Mutating an antibody Fv against a Tulasnella DRBM domain-containing protein

Target, DRBM domain-containing protein from Tulasnella sp. JGI-2019a (possibly a single domain): MPQADGFIQLIIPLTLLVTQPRWFTQVHNFAKRRWIDIHVVNVPEGPRHAEVWTSTIIIRDVRTDALVQCAGSMHSATGATKRSAQDAASYLALVALGVTQ

Starting Fv, heavy and light chains each numbered sequentially: VH: EVQLVESGGGLVQPGGSLRLSCAASGFTISSYGMHWVRQAPGKGLEWVAATWGGPGYITYADSVKGRFTISADTSKNTAYLQMNSLRAEDTAVYYCARSSPRILHALEYWGQGTLVTVSS VL: DIQMTQSPSSLSASVGDRVTITCRASQSINNNLAWYQQKPGKAPKLLIYSASSLQSGVPSRFSGSRSGTDFTLTISSLQPEDFATYYCQQAYKYTTFGQGTKVEIK

Here is the predicted structure of the unmutated complex.
């Protein structure tokens, strides 16, 4: 594999990117499996035609002692849409849970 | 202009109850975090409780769990703190404050505070 | 629970001095830290949010920084209006304030 990670990103086909789970879908699946308990808050700000969204994923509880420091933690991110803000906040939550880098 | 005005403080006996109000203007409280923070005379700031925007995530400091209830009435744009089973250590100035997720829940706006004195 | 250990508890300084106040979190809180100024009889005022972002209307002599779980508020050149008590606040897991740092005139 070449050292240029940006080169790999450039050759990844659009259909492969679309079929990968979104970060929010992974957080939702963890909650559905009852591995975590979450709350999601989404807040738009600014004029309607140029809204900035902020999403917060709150990890209310976790089912494993190894992650007890994540219980009660809040993970916030902004985006041009609610969906993009949620995905960014979900990424931060998954990093805190040790699921991704 | 964002404003927060607390009211409802006063003198109460131990074991008594009091309800504080925080009237908000310049924004809709359902979109933001609404917090109560207290400060005993000559002491530092102690966070008490918050209600967050949306479907109602509510958190309490351990020192007040089971005795205090935070709530909001969106039709009056007002947050409340119902304080029951009051103790002398609850004596403080109680501030209402607003947070938002965009600034990682920093407390951007504060009211003037209302004094609660719990004394025999 | 996350404890915020603030130091020093008080300091004396002269106008023009560089002042540094620190907070240490008992666990990682990412950048979820804010700094407040409070003068006697007044509500606190937000200075810094997200560890290092300057709140609108706050003079640029105030700055915040982070190294791991250690956070620093710096006043580059102390002014007469800066004599006050300063608090840090984490908002990563619930909310916790440091115990405060009183900055007094020397």
């Amino acid at each position: 594999m070449p050292q240029a990670d940006g080169f790999i990103q450039l050759i990844i086909p659009l259909t492969l990117l679309v079929t990968q789970p979104r970060w929010f879908t992974q957080v939702h699946n963890f909650a559905k499996r009852r591995w975590i308990d979450i709350h999601v808050v989404n807040v738009p700000e600014g004029p309607r035609h140029a809204e900035v969204w902020t999403s917060t994923i709150i990890i209310r509880d976790v089912r494993t002692d190894a992650l007890v420091q994540c219980a009660g933690s809040m993970h916030s991110a902004t985006g041009a849409t609610k969906r993009s803000a949620q995905d960014a906040a979900s990424y931060l939550a998954l990093v805190a849970l040790g699921v991704t880098q | 202009e964002v404003q927060l005005v607390e009211s409802g403080g006063g003198l109460v006996q131990p074991g008594g109850s009091l309800r504080l109000s925080c009237a908000a203007s310049g924004f809709t409280i359902s979109s933001y975090g609404m917090h109560w923070v207290r400060q005993a005379p000559g002491k530092g700031l102690e966070w008490v409780a918050a209600t967050w925007g949306g479907p109602g995530y509510i958190t309490y400091a351990d020192s007040v769990k089971g005795r205090f209830t935070i709530s909001a009435d969106t039709s009056k744009n007002t947050a409340y703190l119902q304080m029951n089973s009051l103790r002398a250590e609850d004596t403080a100035v109680y501030y209402c404050a607003r947070s938002s997720p965009r600034i990682l829940h920093a407390l951007e706006y504060w009211g003037q505070g209302t004094l609660v004195t719990v004394s025999s | 629970d996350i404890q915020m250990t603030q130091s020093p508890s008080s300091l004396s300084a002269s106008v023009g001095d560089r002042v540094t106040i620190t907070c240490r979190a008992s666990q990682s809180i990412n950048n979820n830290l804010a700094w407040y100024q409070q003068k006697p009889g007044k509500a606190p005022k937000l200075l810094i949010y997200s560890a290092s972002s300057l709140q609108s209307g706050v003079p640029s002599r105030f700055s915040g920084s982070r190294s791991g779980t250690d956070f620093t508020l710096t006043i580059s050149s102390l002014q007469p209006e800066d004599f006050a008590t300063y608090y840090c606040q984490q908002a990563y897991k619930y909310t916790t304030f440091g115990q405060g740092t009183k900055v007094e005139i020397k």

Nothing here is measured; every structure and every effect on binding is a computed prediction.

The entry for heavy Y57E + light Y92T + light K93Q lists its predicted effect on binding as strongly unfavorable. In the starting baseline, heavy Tyr57 (CDR-H2) lies against target His39, Ile58 and Arg60. In CDR-L3, light Tyr92 rests on target Ser73 and His75 and pairs backbones with Met74, while light Lys93 hydrogen-bonds to the target Ala71 backbone. The mutant cannot be placed reliably, plausibly because two aromatic rings disappear at once.

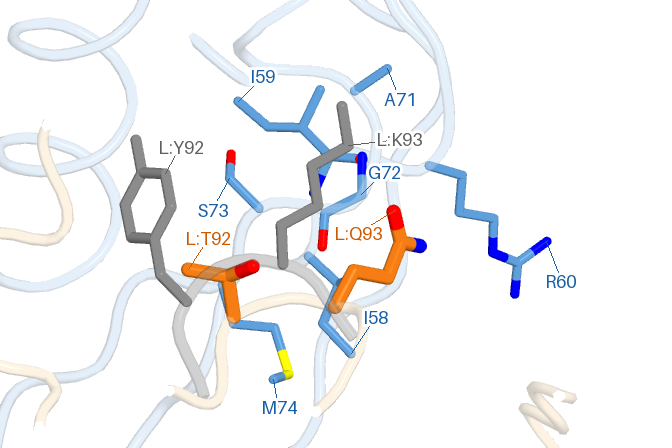
Light K93Q and Y92T laid onto the baseline pose near target Ala71 to Met74, with old side chains gray, new ones orange and target residues blue. In every panel, a dashed line is a polar contact in that particular model; some don't hold up in repeat predictions, and the text doesn't count them.

If you make heavy R102T + light Q27S, predicted binding drops sharply. Heavy Arg102 (CDR-H3) forms a salt bridge with target Glu45, whereas light Gln27 only grazes target Gln69. No dependable pose emerges. Threonine has neither arginine's charge nor its reach, so the salt bridge is the likelier loss.

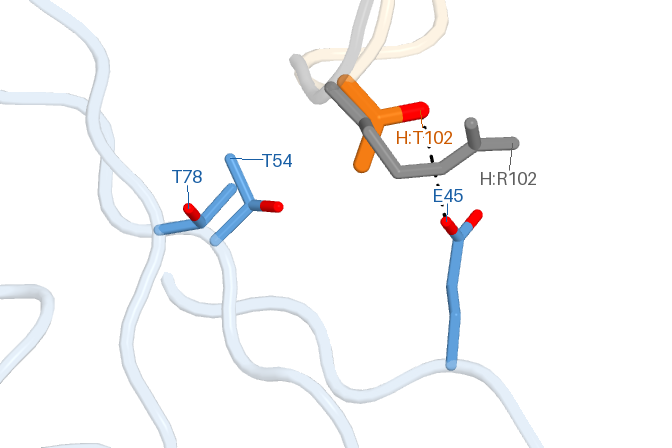
Heavy R102T with target Glu45, Thr54 and Thr78.

The mutant with heavy I29L + heavy P101V + light A91G is a much weaker predicted hit than the baseline, and its placement is uncertain. Heavy Ile29 has no lasting target contact and light Ala91 only brushes target Met74, but heavy Pro101 sits on target Val43 and Thr54. Valine is also nonpolar, yet lacks the ring that may hold CDR-H3 in shape.

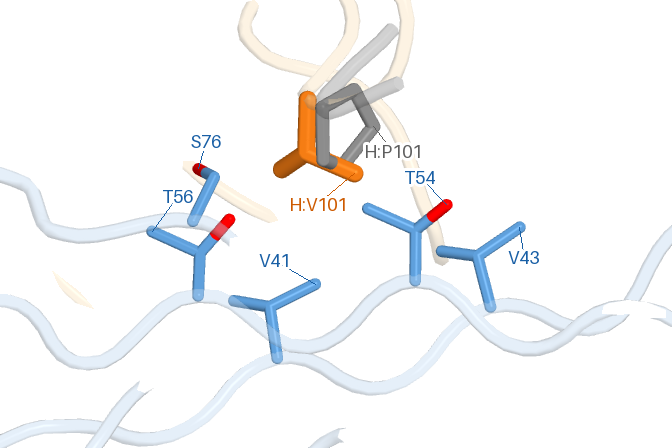
Heavy P101V with target Val41, Val43, Thr54 and Thr56.

For heavy G56A, the computed effect on binding is favorable. Gly56 in CDR-H2 makes no persistent contact, while alanine just reaches target His39. The methyl group may add a little contact surface or steady the loop. This mutant becomes the baseline.

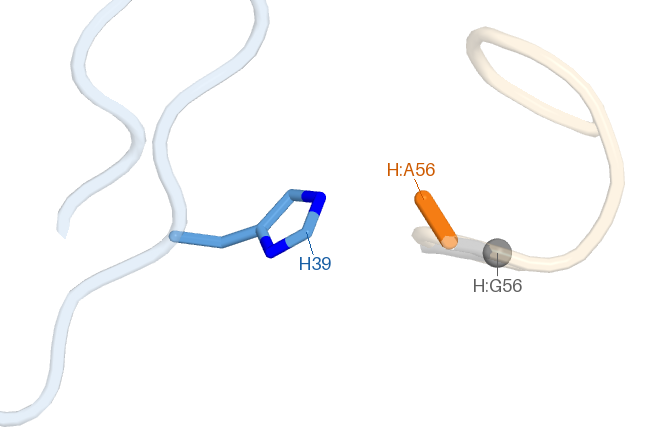
Heavy G56A with target His39.

Make heavy S31T + light N32E + light A91V, and modelled binding goes far down. All three original residues are marginal, with heavy Ser31 skimming target Val43 and light Asn32 and Ala91 skimming target Met74. The mutant has no trustworthy pose. Such faint contacts explain little, though added bulk and charge near the methionine could be unwelcome.

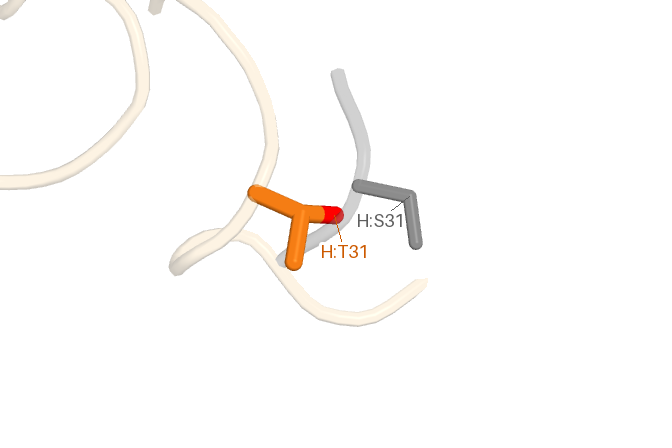
Heavy S31T, with no target residue close enough to draw.

With light A91G + light K93I, the binder is a far weaker predicted hit. Light Gly91 grazes target Met74 as alanine does. Light Ile93 gives up lysine's hydrogen bond and contact with target Ala71, lying along Gly72 and Ser73 instead. The lost bond may contribute, but the two mutations are not separated.

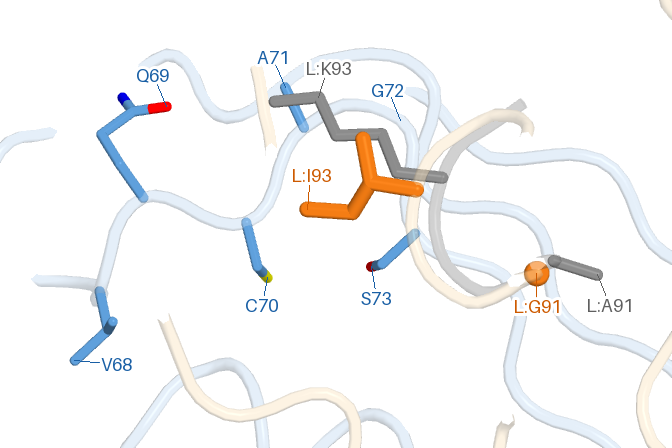
Light K93I and A91G with target Val68 to Ser73.

The entry for heavy S31N + light K93I shows a strongly unfavorable predicted effect. The mutations replace heavy Ser31, at the fringe of target Val43, and again the lysine that bonds to target Ala71. With no reliable pose, the cost cannot be assigned to either.

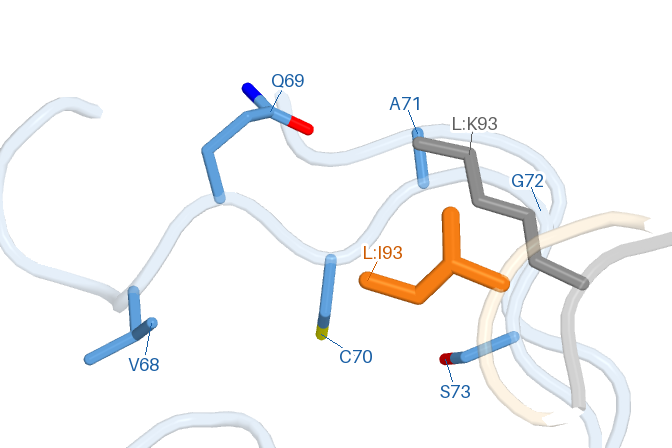
Light K93I with target Val68 to Ser73.

If you make heavy S99D + light A91G, predicted binding goes up. Heavy position 99 (CDR-H3) has no regular target contact as serine or aspartate, and light position 91 stays at the edge of target Met74. The contacts do not explain the gain, which may come from loop conformation. Both mutations enter the baseline, although A91G also appears in two poorer mutants.

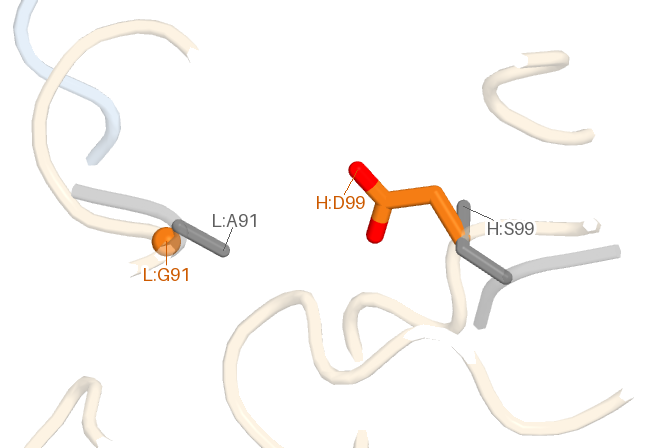
Light A91G and heavy S99D, with no target residue close enough to draw.

The binder carrying heavy R98F + light Y92F is a much weaker predicted hit. Light Phe92 keeps tyrosine's contacts with target Ser73, Met74 and His75. Heavy Phe98 loses arginine's slight contact with target Glu45, and heavy Tyr32 comes off target Val43. This points toward the loss of positive charge near the glutamate, though the missing tyrosine hydroxyl could also matter.

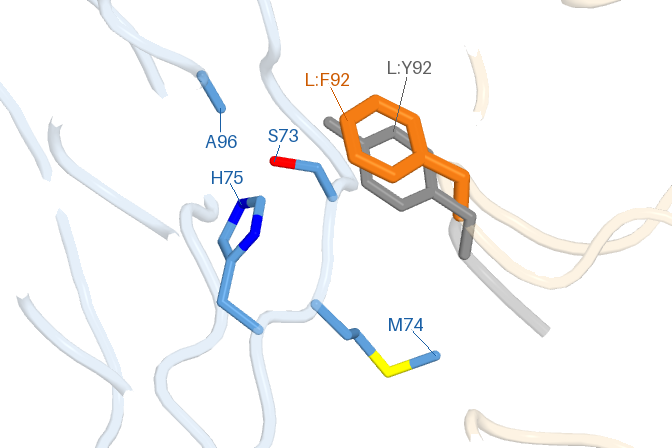
Light Y92F with target Ser73, Met74 and His75.

Light K93I + light Y94N is entered as favorable for predicted binding. Light Ile93 again trades the hydrogen bond to target Ala71 for contact along Gly72 and Ser73, and light Asn94 only brushes target Gly72, where tyrosine rests firmly. Heavy Tyr57 gains target Met74, while heavy His105 loses target Thr56.

Both mutations join the baseline. Light Gly91 and Ile93 now coexist, although that pair fared badly earlier, so their value appears to depend on context. The smaller residue at light 94 may let the loop settle differently.

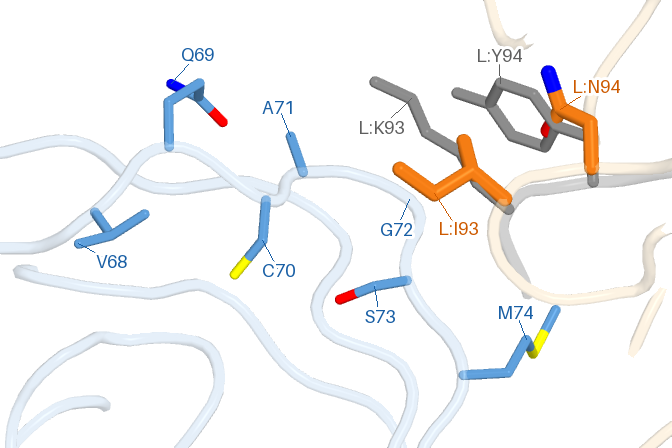
Light K93I and Y94N with target Val68 to Met74.

Making heavy W52Y + light G91K sends predicted binding steeply down. Heavy Tyr52 (CDR-H2) touches target Ile58 and Met74 as tryptophan does, but light Lys91 loses glycine's faint contact with Met74, and heavy Tyr57 leaves that methionine too. New contacts from heavy Pro101, Arg102 and Leu104 to target Val43, Glu45 and Ser76, respectively, do not compensate. A smaller ring or a nearby charge may suit this hydrophobic patch poorly.

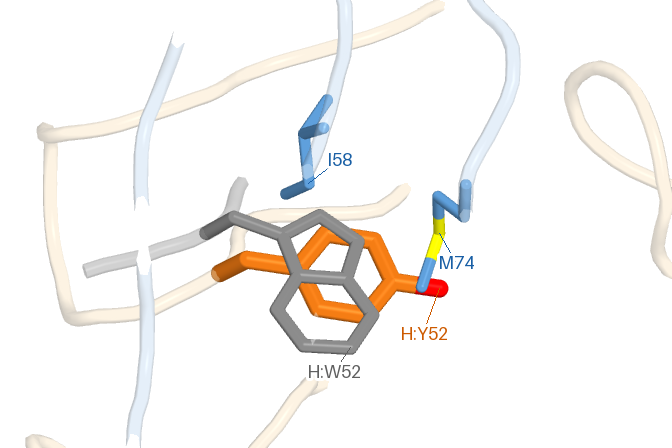
Heavy W52Y with target Ile58 and Met74.

The mutant with heavy Y57L + heavy L104R + light I93S is a far weaker predicted hit and has no credible placement. It removes the heavy Tyr57 ring from target Ile58, Arg60 and Met74, puts a charge where heavy Leu104 skims target Ser76, and shortens the light side chain covering target Gly72 and Ser73. Lost nonpolar surface is a reasonable suspect.

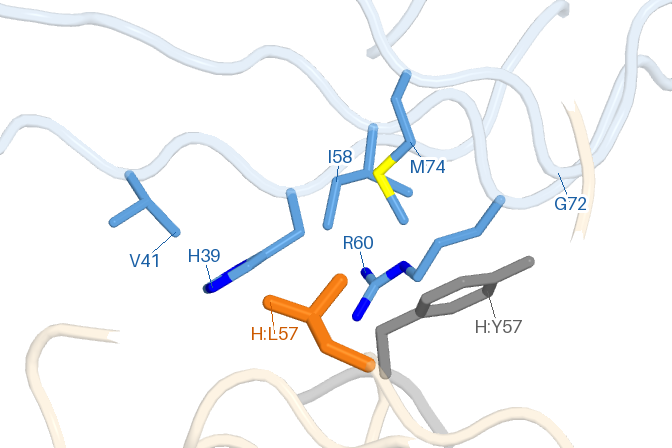
Heavy Y57L laid onto the baseline pose, with target His39, Ile58, Arg60 and Met74.

The entry for heavy A56S + light Y92H gives the predicted effect as strongly unfavorable. Heavy Ala56 by now sits against target His39 and hydrogen-bonds through its backbone to target Arg60; serine loses the bond and only brushes the histidine. Light His92 keeps target Ser73 and the backbone pairing with Met74 but loses His75. Either loosened site could be responsible.

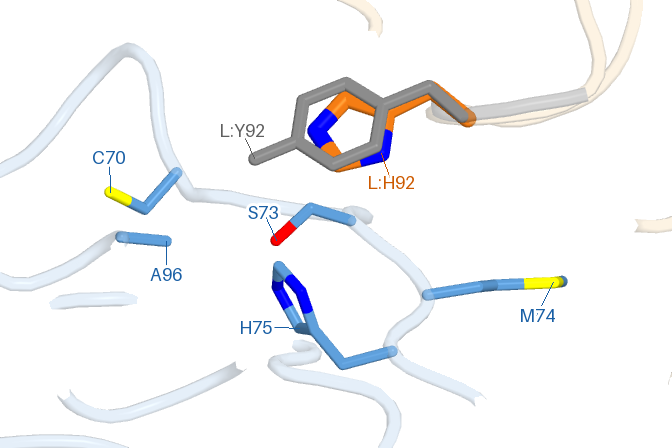
Light Y92H with target Ser73, Met74 and His75.

If you make heavy Y32L + heavy A56W, expected binding goes down. Heavy Trp56 preserves alanine's contacts with target His39 and Arg60. Heavy Leu32 (CDR-H1) still meets target Val43 but has no hydroxyl to replace tyrosine's hydrogen bond to Glu45, the more evident loss.

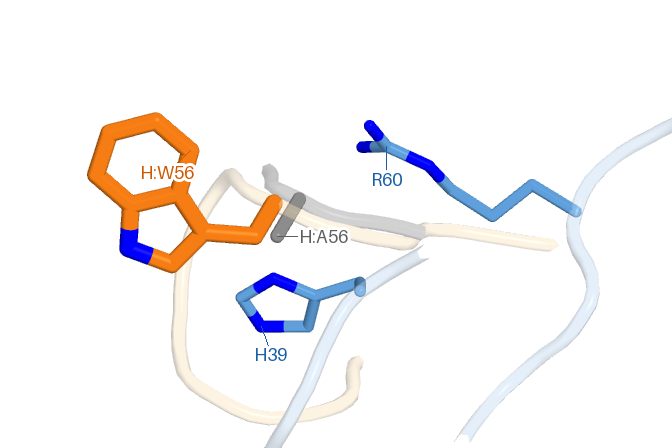
Heavy A56W with target His39 and Arg60.

With heavy A56H alone, the binder is a comparable predicted hit. Histidine keeps both the contact with target His39 and the backbone hydrogen bond to target Arg60, so the position seems to have room for a ring without profiting from it. The baseline keeps alanine.

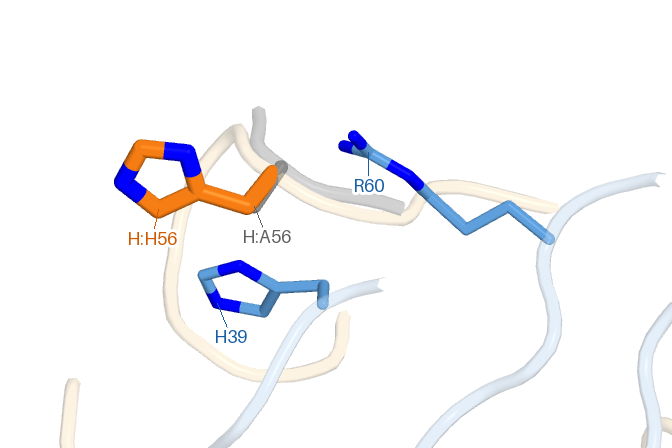
Heavy A56H with target His39 and Arg60.

For heavy Y57F + heavy H105N, the computed effect on binding is strongly unfavorable, and the pose is unresolved. Heavy Tyr57 loses its hydroxyl beside target Ile58, Arg60 and Met74. Heavy His105 (CDR-H3) normally leans on target Met74 and hydrogen-bonds to Ser76. Asparagine can form hydrogen bonds but offers no ring to the methionine, which may be the greater cost.

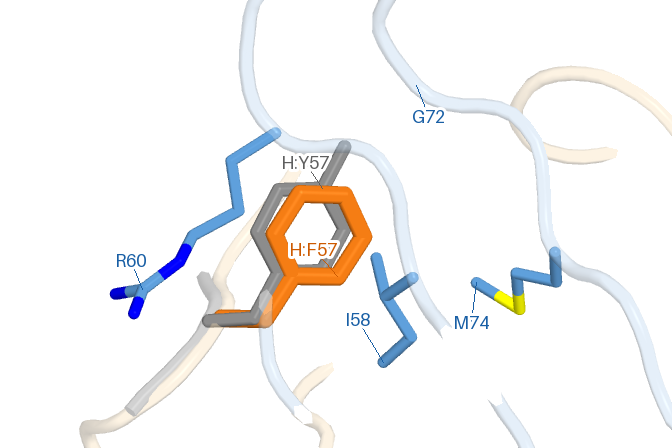
Heavy Y57F with target Ile58, Arg60 and Met74.

Make heavy S31G + light N94S, and predicted binding stays about where it is. Heavy position 31 still skims target Val41 and Val43, light position 94 still skims target Gly72, and heavy Tyr32 adds packing against target Glu45. These peripheral sites appear to tolerate small residues. Neither mutation is kept.

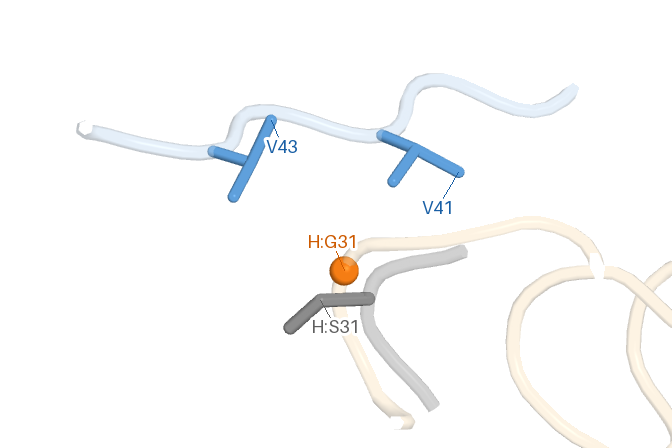
Heavy S31G with target Val41 and Val43.

The binder with heavy G53S + heavy S100T + heavy I103V is a stronger predicted hit than the baseline. Heavy Ser53 (CDR-H2) rests against target His39 and hydrogen-bonds to it, where glycine hardly reaches. Heavy Thr100 newly brushes target Glu45, and heavy position 103 remains without a stable contact.

Elsewhere, heavy Arg98 forms a salt bridge with target Glu45, heavy Tyr32 presses against the same glutamate, and heavy His105 regains target Thr56. Both the new hydrogen bond and a resettled CDR-H3 could contribute, and all three mutations are kept.

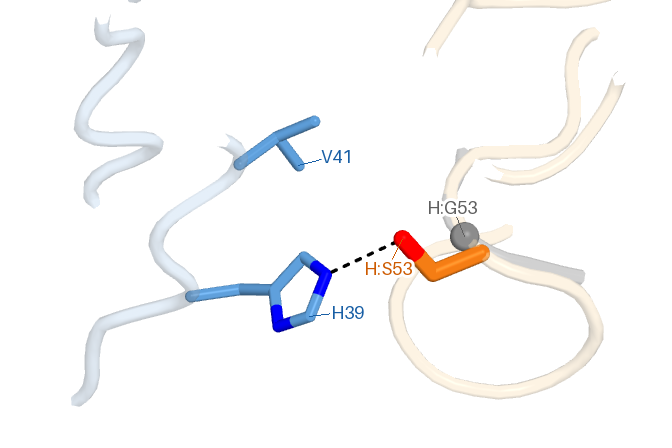
Heavy G53S with target His39 and Val41.

This mutant is the best design overall, with a confidently modelled interface and far better predicted binding than the start. It carries heavy G53S + G56A + S99D + S100T + I103V and light A91G + K93I + Y94N.

Final Fv: VH: EVQLVESGGGLVQPGGSLRLSCAASGFTISSYGMHWVRQAPGKGLEWVAATWSGPAYITYADSVKGRFTISADTSKNTAYLQMNSLRAEDTAVYYCARDTPRVLHALEYWGQGTLVTVSS VL: DIQMTQSPSSLSASVGDRVTITCRASQSINNNLAWYQQKPGKAPKLLIYSASSLQSGVPSRFSGSRSGTDFTLTISSLQPEDFATYYCQQGYINTTFGQGTKVEIK

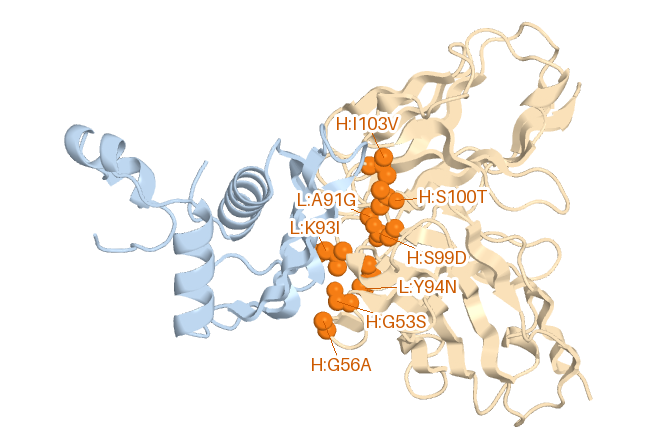
The final complex, with the target pale blue, the binder pale orange and side chains that differ from the start as orange spheres.

The predictions favor a binder that covers the target's strands with rings and meets their polar residues precisely. Around target Val41, Ile58 and Met74, that means aromatic side chains: heavy Trp52, Tyr57 (also against target Arg60) and His105 (also bonded to target Ser76). Target Glu45 is best served by positive charge from heavy Arg98 and Arg102 and the hydroxyl of heavy Tyr32, with heavy Pro101 on nearby target Thr54.

At target His39, the favored partners are a small hydrogen-bonding residue at heavy 53 and alanine or histidine at heavy 56. Along target Gly72 to His75, they are light Tyr92, with its backbone paired to target Met74, and light Ile93, so far helpful only in company with a small residue at light 94.

The predictions argue against shrinking the aromatic contacts, removing the partners of target Glu45, replacing heavy Pro101 or enlarging light 91. Most of these warnings come from combined mutations, so they are firmer for each patch than for any single residue.